Target, a DUF4377 domain-containing protein from an unclassified Aureispira: MKKVDVLIFMLLSMAVFSCKKGEATTANFRVNSYTVDCVGVGPQKCLLVQEGDLIGTNDWEYFYYGIKGFDYEEGYIYNLNVKQTAIANPLQDASSVEYELIELLSKE

Starting design, a 72-residue minibinder: DEEEELIAAFLEELKAIAENQPVTLIDAMQKFQKYLRRNGIKPSPKELIRLEELAYEALKELFKKYGFRLVQ

Computed backbone of the complex, before any changes:
């Protein structure tokens, strides 16, 4: 069975699984022009970030991690395309996900 | 009190997540921020720092009891 078998498998996958690519994903991030004091594993600075439905709103979430390849400068609003990859054996005080800059979409 | 109950409920959710994937201390803090927003809690910056400090202390105890499943 040829094309029909593939289609049935794909339909079942869509009905059962919410994500087909495993743990590597990409998303757009909007990053605020300043950082804030926060508490992660101890006192640190946090980026203020918007993802998904937050983008374009006045609500910002604290972001406790770095973004590999991203040279943050205070004073600019950034729009980024960011790749997220699961880390198999993360350090206890580090992210279980690596965030990597794929493309700087704007720096305003 | 309300803060203790909020944090206790978050820790229960975190334990359920940890059964299926590794969760680090810093991940937990990120998830705590999202947990507050999901539950309609929008603390002032001062209140957020206080909640983070309380959550961090509770998380240290949880990770000690959990046997430090997550790596060094």
């Amino acid at each position: 069975m040829k094309k029909v078998d593939v289609l049935i498998f794909m339909l079942l996958s869509m009905a059962v699984f919410s994500c087909k690519k495993g743990e590597a994903t990409t998303a757009n991030f909007r990053v605020n022009s300043y950082t804030v004091d926060c508490v992660g594993v101890g006192p640190q600075k946090c980026l203020l970030v918007q993802e998904g439905d937050l983008i374009g709103t006045n609500d910002w979430e604290y972001f406790y991690y770095g973004i590999k390849g991203f040279d943050y400068e205070e004073g600019y609003i950034y729009n980024l395309n960011v790749k997220q990859t699961a880390i198999a054996n993360p350090l206890q005080d580090a992210s279980s996900v690596e965030y990597e800059l794929i493309e700087l979409l704007s720096k305003e | 009190d309300e803060e203790e109950e909020l944090i206790a409920a978050f820790l229960e959710e975190l334990k359920a997540i940890a059964e299926n994937q590794p969760v680090t201390l810093i991940d937990a803090m990120q998830k705590f921020q999202k947990y507050l927003r999901r539950n309609g809690i929008k603390p002032s910056p001062k209140e957020l720092i206080r909640l983070e400090e309380l959550a961090y202390e509770a998380l240290k105890e949880l990770f000690k009891k959990y046997g430090f499943r997550l790596v060094q």

The site combines strand residues of the target (D37–V39, Q44, E61–F63) with loop residues (G40, V41, L54, W60, Y64, Y65, P90–S96). The binder meets it mainly through helices 2 and 3 and the loop leading into helix 2. All structures, and every gain, loss or tie described here, come from computation and not from measurement. Each round tests substitutions in the incumbent, the best design so far.

Round 1 tests F63L in helix 3, where the binder's phenylalanine rests against target Q92. The substitution is likely a wash. Leucine only grazes Q92, and binder I26 loses contact with target A94. The aromatic ring appears to contribute little.

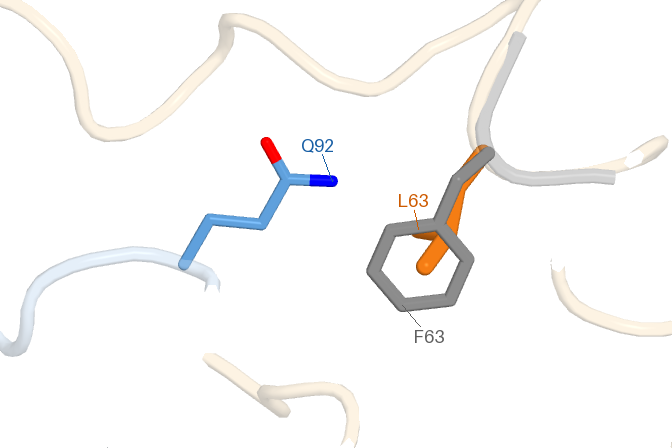
F63L beside target Q92, with the old side chain in gray, the new one in orange and target residues in blue. Dashes in these pictures mark polar contacts in a single prediction; the discussion ignores those that don't recur across predictions.

Round 2 introduces D27L in helix 2. The aspartate hydrogen-bonds to target Y65 and to both the side chain and backbone of S96, and also touches S95. Modelled with the target, the variant is seemingly a much weaker binder. No reliable pose emerges. Leucine's side chain cannot form hydrogen bonds, so it probably leaves these polar target groups without a partner.

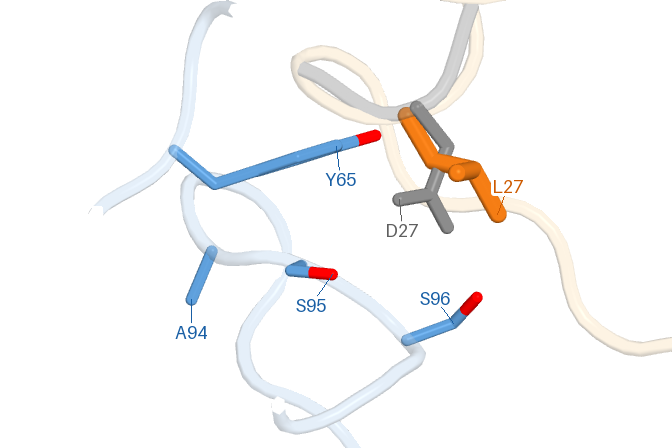
D27L, overlaid on the earlier design's pose, with target Y65, A94, S95 and S96.

Round 3 pairs the loop substitutions P22A and Q72N. Binder P22 lies against target P90, while Q72 has no lasting contact. Our calculations indicate that the pair is roughly neutral toward complex formation. A22 merely brushes target S96 and N72 stays free, suggesting that the proline-to-proline contact is dispensable.

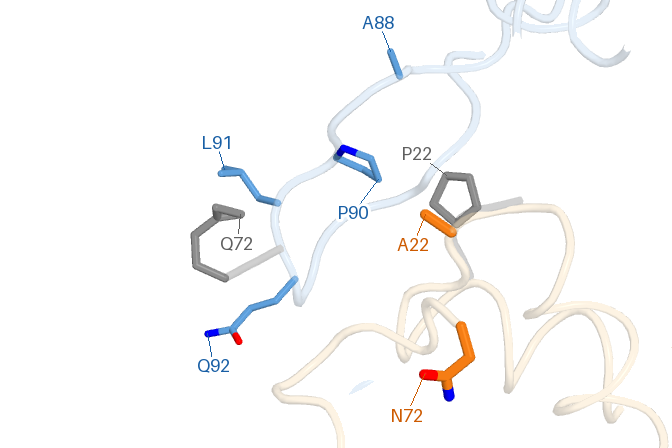
P22A and Q72N with target A88, P90, L91 and Q92.

Round 4 makes I26W in helix 2, where isoleucine sits among target G40, V41, Y64, Y65 and A94. The variant is predicted to engage the target less strongly than the incumbent does. Its placement is uncertain, but the rigid indole is plausibly too large for a space bordered by several target loops.

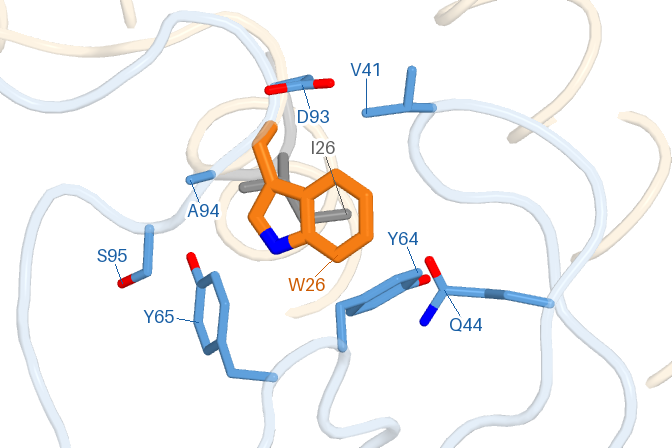
I26W, overlaid on the earlier design's pose, with target V41, Q44, Y64, Y65 and D93–S95.

Round 5 combines D27V and E52V. Binder D27 bonds to target Y65 and S96, and E52, in helix 3, hydrogen-bonds to target Y64 and the V39 backbone. The pair is likely a setback, and the complex cannot be modelled with confidence. Both valines remove hydrogen-bonding carboxylates, a plausible cause, although their separate costs are unknown.

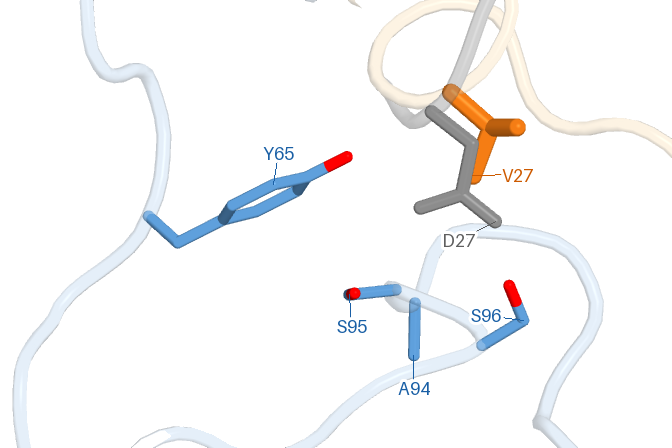
D27V with target Y65, A94, S95 and S96.

Round 6 tests D27H with M29F, both in helix 2. The aspartate serves target Y65 and S96, and the methionine lies against target G40 and Y64. In the modelled complex, this variant appears to be a far weaker binder. No dependable pose is found. Histidine may not reproduce aspartate's compact, charged hydrogen bonding, and phenylalanine may fit less readily than flexible methionine. Either could account for the result.

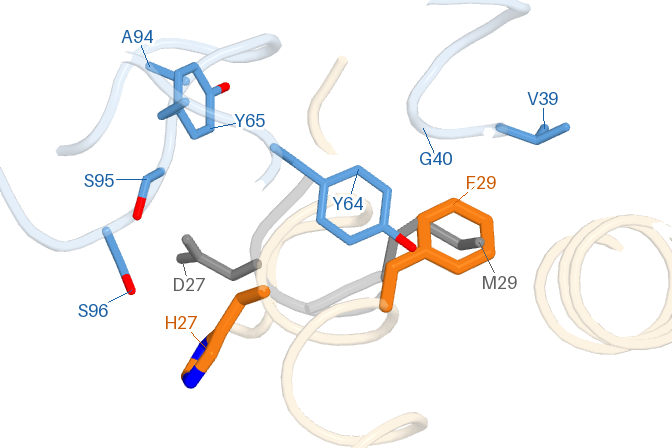
D27H and M29F with target V39, G40, Y64, Y65 and A94–S96.

Round 7 brings together I26L and L48R. Binder I26 sits among target G40, V41, Y64, Y65 and A94, while L48, in helix 3, leans on target Y62. Our calculations indicate that the pair strongly favors complex formation, and it becomes the incumbent. L26 keeps isoleucine's neighbors, reaches target D93 and forms a backbone-to-backbone hydrogen bond with target Q92. R48 retains the Y62 contact and adds a hydrogen bond to it.

Elsewhere, binder T24 gains contact with target S96, and binder L25 with target V41. Binder E52 no longer lies against target Y64, and binder Y56 loses its hydrogen bond to the target's V41 backbone. Leucine branches farther from the backbone than isoleucine and may seat the start of helix 2 more snugly, while arginine offers tyrosine both a long aliphatic stem and a polar tip. The gain cannot be assigned to either alone.

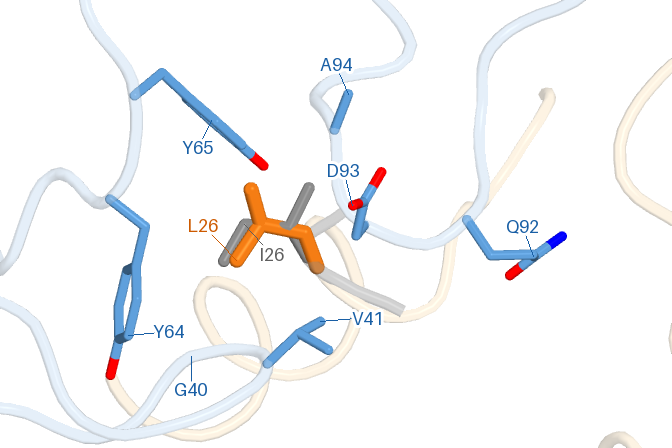
I26L with target G40, V41, Y64, Y65 and Q92–A94.

Round 8 makes M29W and L70H. Binder M29 contacts target G40 and Y64, and L70, in the C-terminal loop, contacts target Q92. The variant is expected to engage the target much less strongly than the incumbent does. It has no well-defined pose. As with M29F, a ring at position 29 may crowd the target backbone at G40, but neither aromatic is tested alone and L70H may contribute.

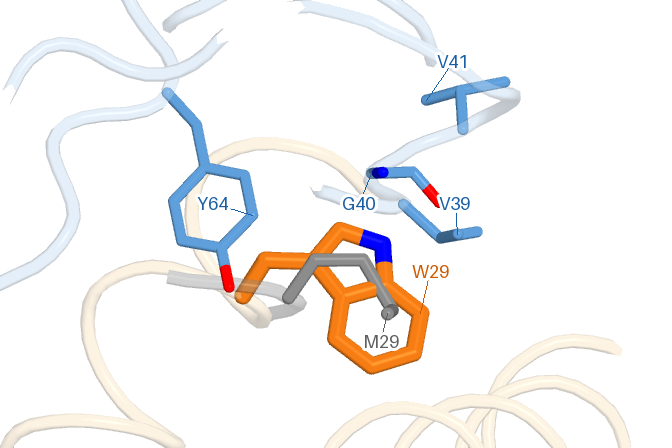
M29W with target V39, G40, V41 and Y64.

Round 9 tests A16V in helix 1, at a position with no persistent target contact. The substitution likely makes little difference. Valine also stays clear of the target, so its extra bulk has nothing there to act on.

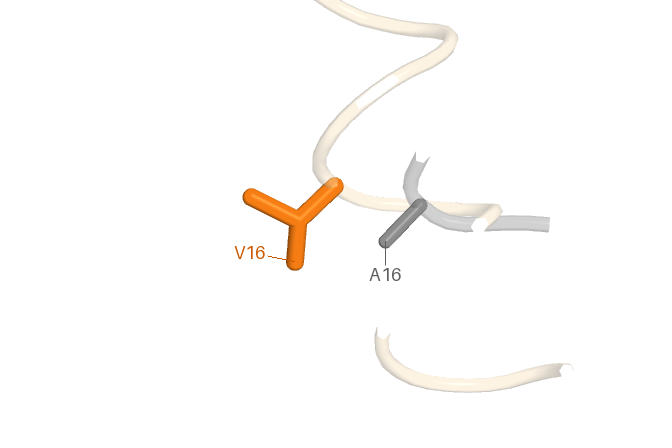
A16V, with no target residue near enough to be drawn.

Round 10 introduces L26V. The leucine touches target G40, V41, Y64, Y65, D93 and A94, and its backbone bonds to that of Q92. Modelled with the target, the variant is seemingly a much weaker binder. Valine keeps only Y65, D93 and A94, the Q92 bond disappears, and binder L25 loses target V41. Valine appears too short to span the space between the loops. Together with I26W, this suggests a narrow size window at position 26.

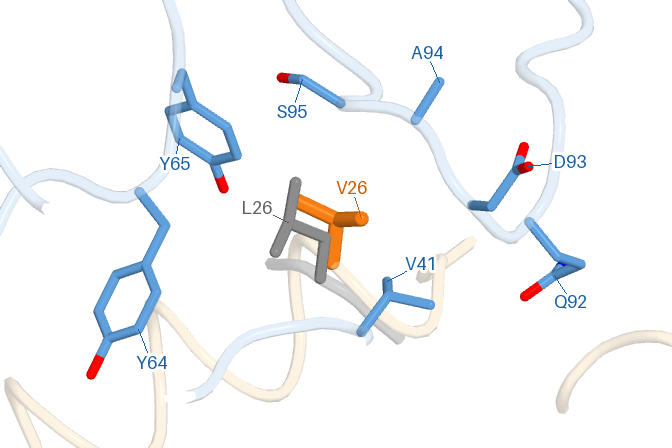
L26V with target V41, Y64, Y65 and Q92–S95.

Round 11 pairs I49A with L70I. Binder I49, in helix 3, covers the target strand at D37, C38 and V39, and L70 touches target Q92. Our calculations indicate that the pair disfavors complex formation. I70 preserves the Q92 contact, whereas A49 no longer holds the strand. Lost hydrophobic coverage at position 49 is the likelier cause, though it is not isolated.

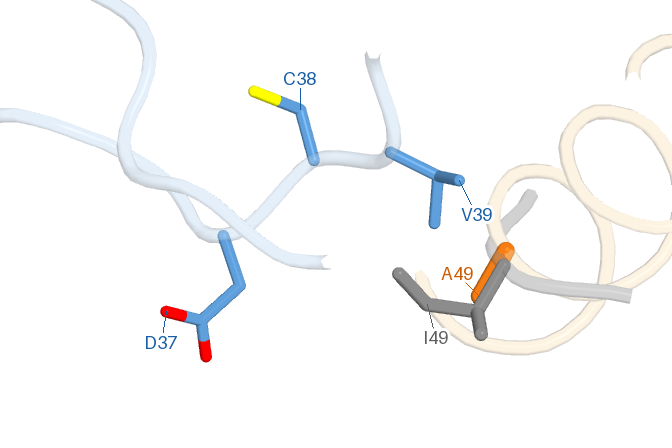
I49A with target D37, C38 and V39.

Round 12 makes V71N in the C-terminal loop, where valine meets target P90. The variant is predicted to engage the target about as strongly as the incumbent does. Asparagine gives up P90 and only skims target Q92. As in round 3, a contact with P90 seems to be worth little.

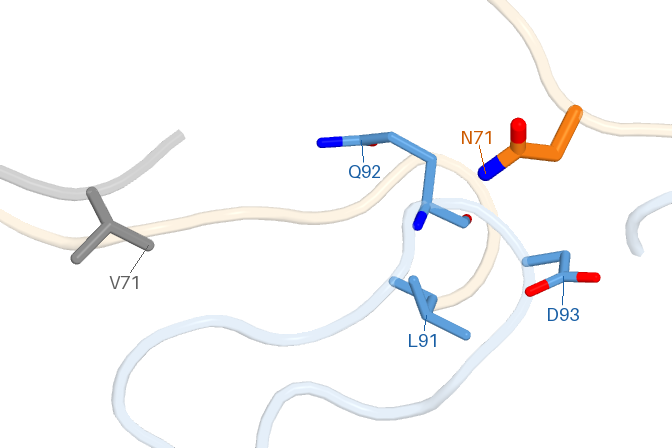
V71N, with the old binder overlaid on the new pose, beside target L91, Q92 and D93.

Round 13 tests Q33A in helix 2, where glutamine lies against target Y62 and Y64. The substitution is likely an improvement, and the variant becomes the incumbent. Alanine keeps only the Y64 contact. Binder K34 gains a hydrogen bond to target E61 involving the backbone, while binder L26 loses contact with target Y64. The glutamine had no hydrogen bond to the target to offset confining its polar, flexible side chain, and a small, helix-favoring alanine may let the helix settle better.

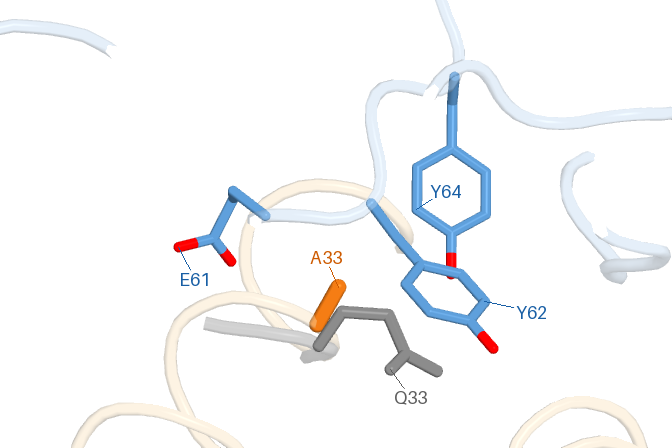
Q33A with target E61, Y62 and Y64.

Round 14 returns to A16V in the new incumbent, where this helix 1 alanine still lacks a stable target contact. In the modelled complex, the variant seems no different as a binder. Valine again remains outside the interface.

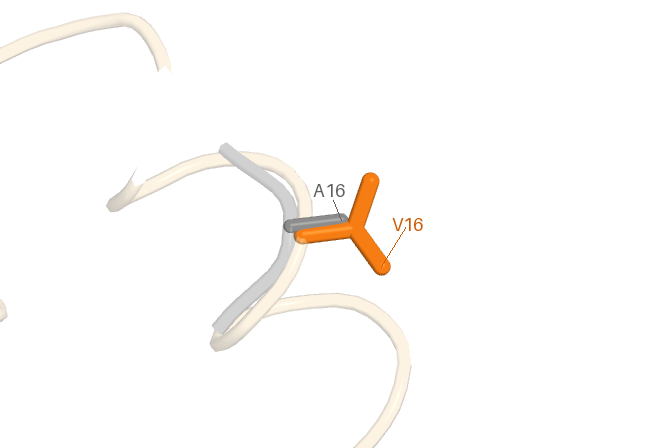
A16V, with no target residue close enough to appear.

Round 15 combines A16V with R69L. Binder A16 is away from the target, and R69, in the C-terminal loop, only grazes target Q92. Our calculations indicate that the pair is about neutral toward complex formation. Neither new side chain holds a target contact, so the arginine's charge appears unnecessary.

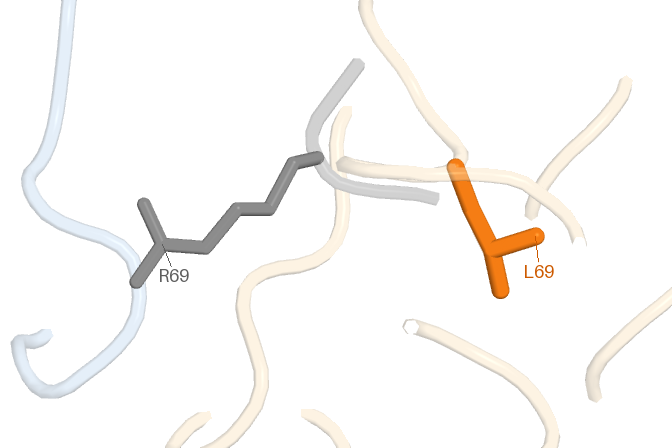
R69L, with the old binder overlaid on the new pose and no target residue near enough to be drawn.

Round 16 makes R48W and Y56H in helix 3. In the incumbent, R48 rests on target Y62, and Y56 on target V41. The variant is predicted to engage the target far less strongly than the incumbent does. W48 touches both Y62 and Y64, while H56 leaves V41 to contact V39 and hydrogen-bond to the backbone of V39 and G40.

Binder T24 gains contact with target A94, and binder L26 and M29 with target Y64. However, binder L25 loses its contact and a backbone hydrogen bond with target Q92, and L26 loses its own backbone bond to Q92. The new contacts apparently do not compensate for loosening this attachment, and either substitution could be responsible.

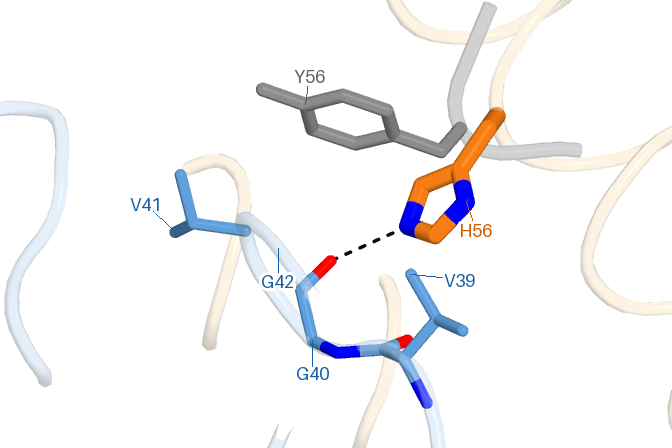
Y56H with target V39, G40, V41 and G42.

Round 17 pairs L26T with R48Y. Binder L26 spans target G40, V41, Y65, D93 and A94 and bonds to the Q92 backbone, while R48 rests on target Y62. The pair is likely a major setback. T26 retains only Y65, and Y48 keeps Y62 and hydrogen-bonds to Y64. Binder L25 again loses contact with target Q92, and binder A33 loses target Y64. Gains elsewhere, including a salt bridge from binder K34 to target E61, do not make up the difference. Threonine is short and branched like valine, so it probably underfills the same space, although R48Y may share the cost.

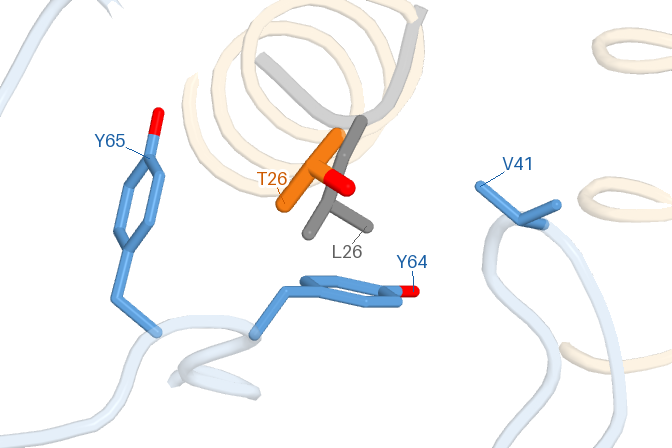
L26T, with the old binder overlaid on the new pose, beside target V41, Y64 and Y65.

The best design overall is that of round 13, which carries I26L, Q33A and L48R. It has a confidently modelled interface and is predicted to bind far better than the starting design.

Final design: DEEEELIAAFLEELKAIAENQPVTLLDAMQKFAKYLRRNGIKPSPKERIRLEELAYEALKELFKKYGFRLVQ

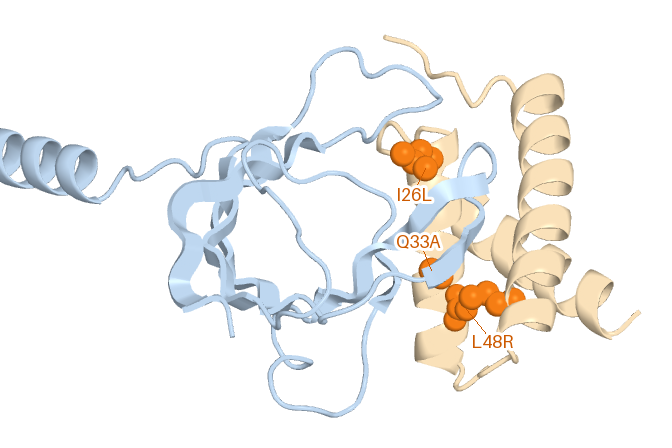
The final complex, with the target in pale blue, the binder in pale orange and the side chains that differ from the start as orange spheres.

For this target, the predictions favor an interface centered on binder helix 2. Position 26 calls for a medium-sized aliphatic side chain, leucine in the best design, that reaches from target G40 and V41 to Y65, D93 and A94, with the backbone of binder residues 25 and 26 bonded to target Q92. Position 27 favors aspartate facing target Y65 and S96, and position 33 favors alanine over glutamine beside target Y64. Evidence from paired substitutions also supports binder M29 against target G40 and, in helix 3, R48 at target Y62, I49 over the D37–V39 strand, E52 bonded to V39 and Y64, and Y56 against V41. Binder T24, L25, Q30, K34 and R37 remain in the interface, with R37 forming a salt bridge to target E61, but none is varied.

The predictions argue against short or very bulky side chains at binder position 26 and against replacing D27. Less conclusively, they disfavor aromatic rings at 29 and 48, alanine at 49, and changes that loosen the backbone bonds to target Q92. Binder positions 16, 22, 63, 69, 71 and 72 tolerate the substitutions tried, with no predicted gain.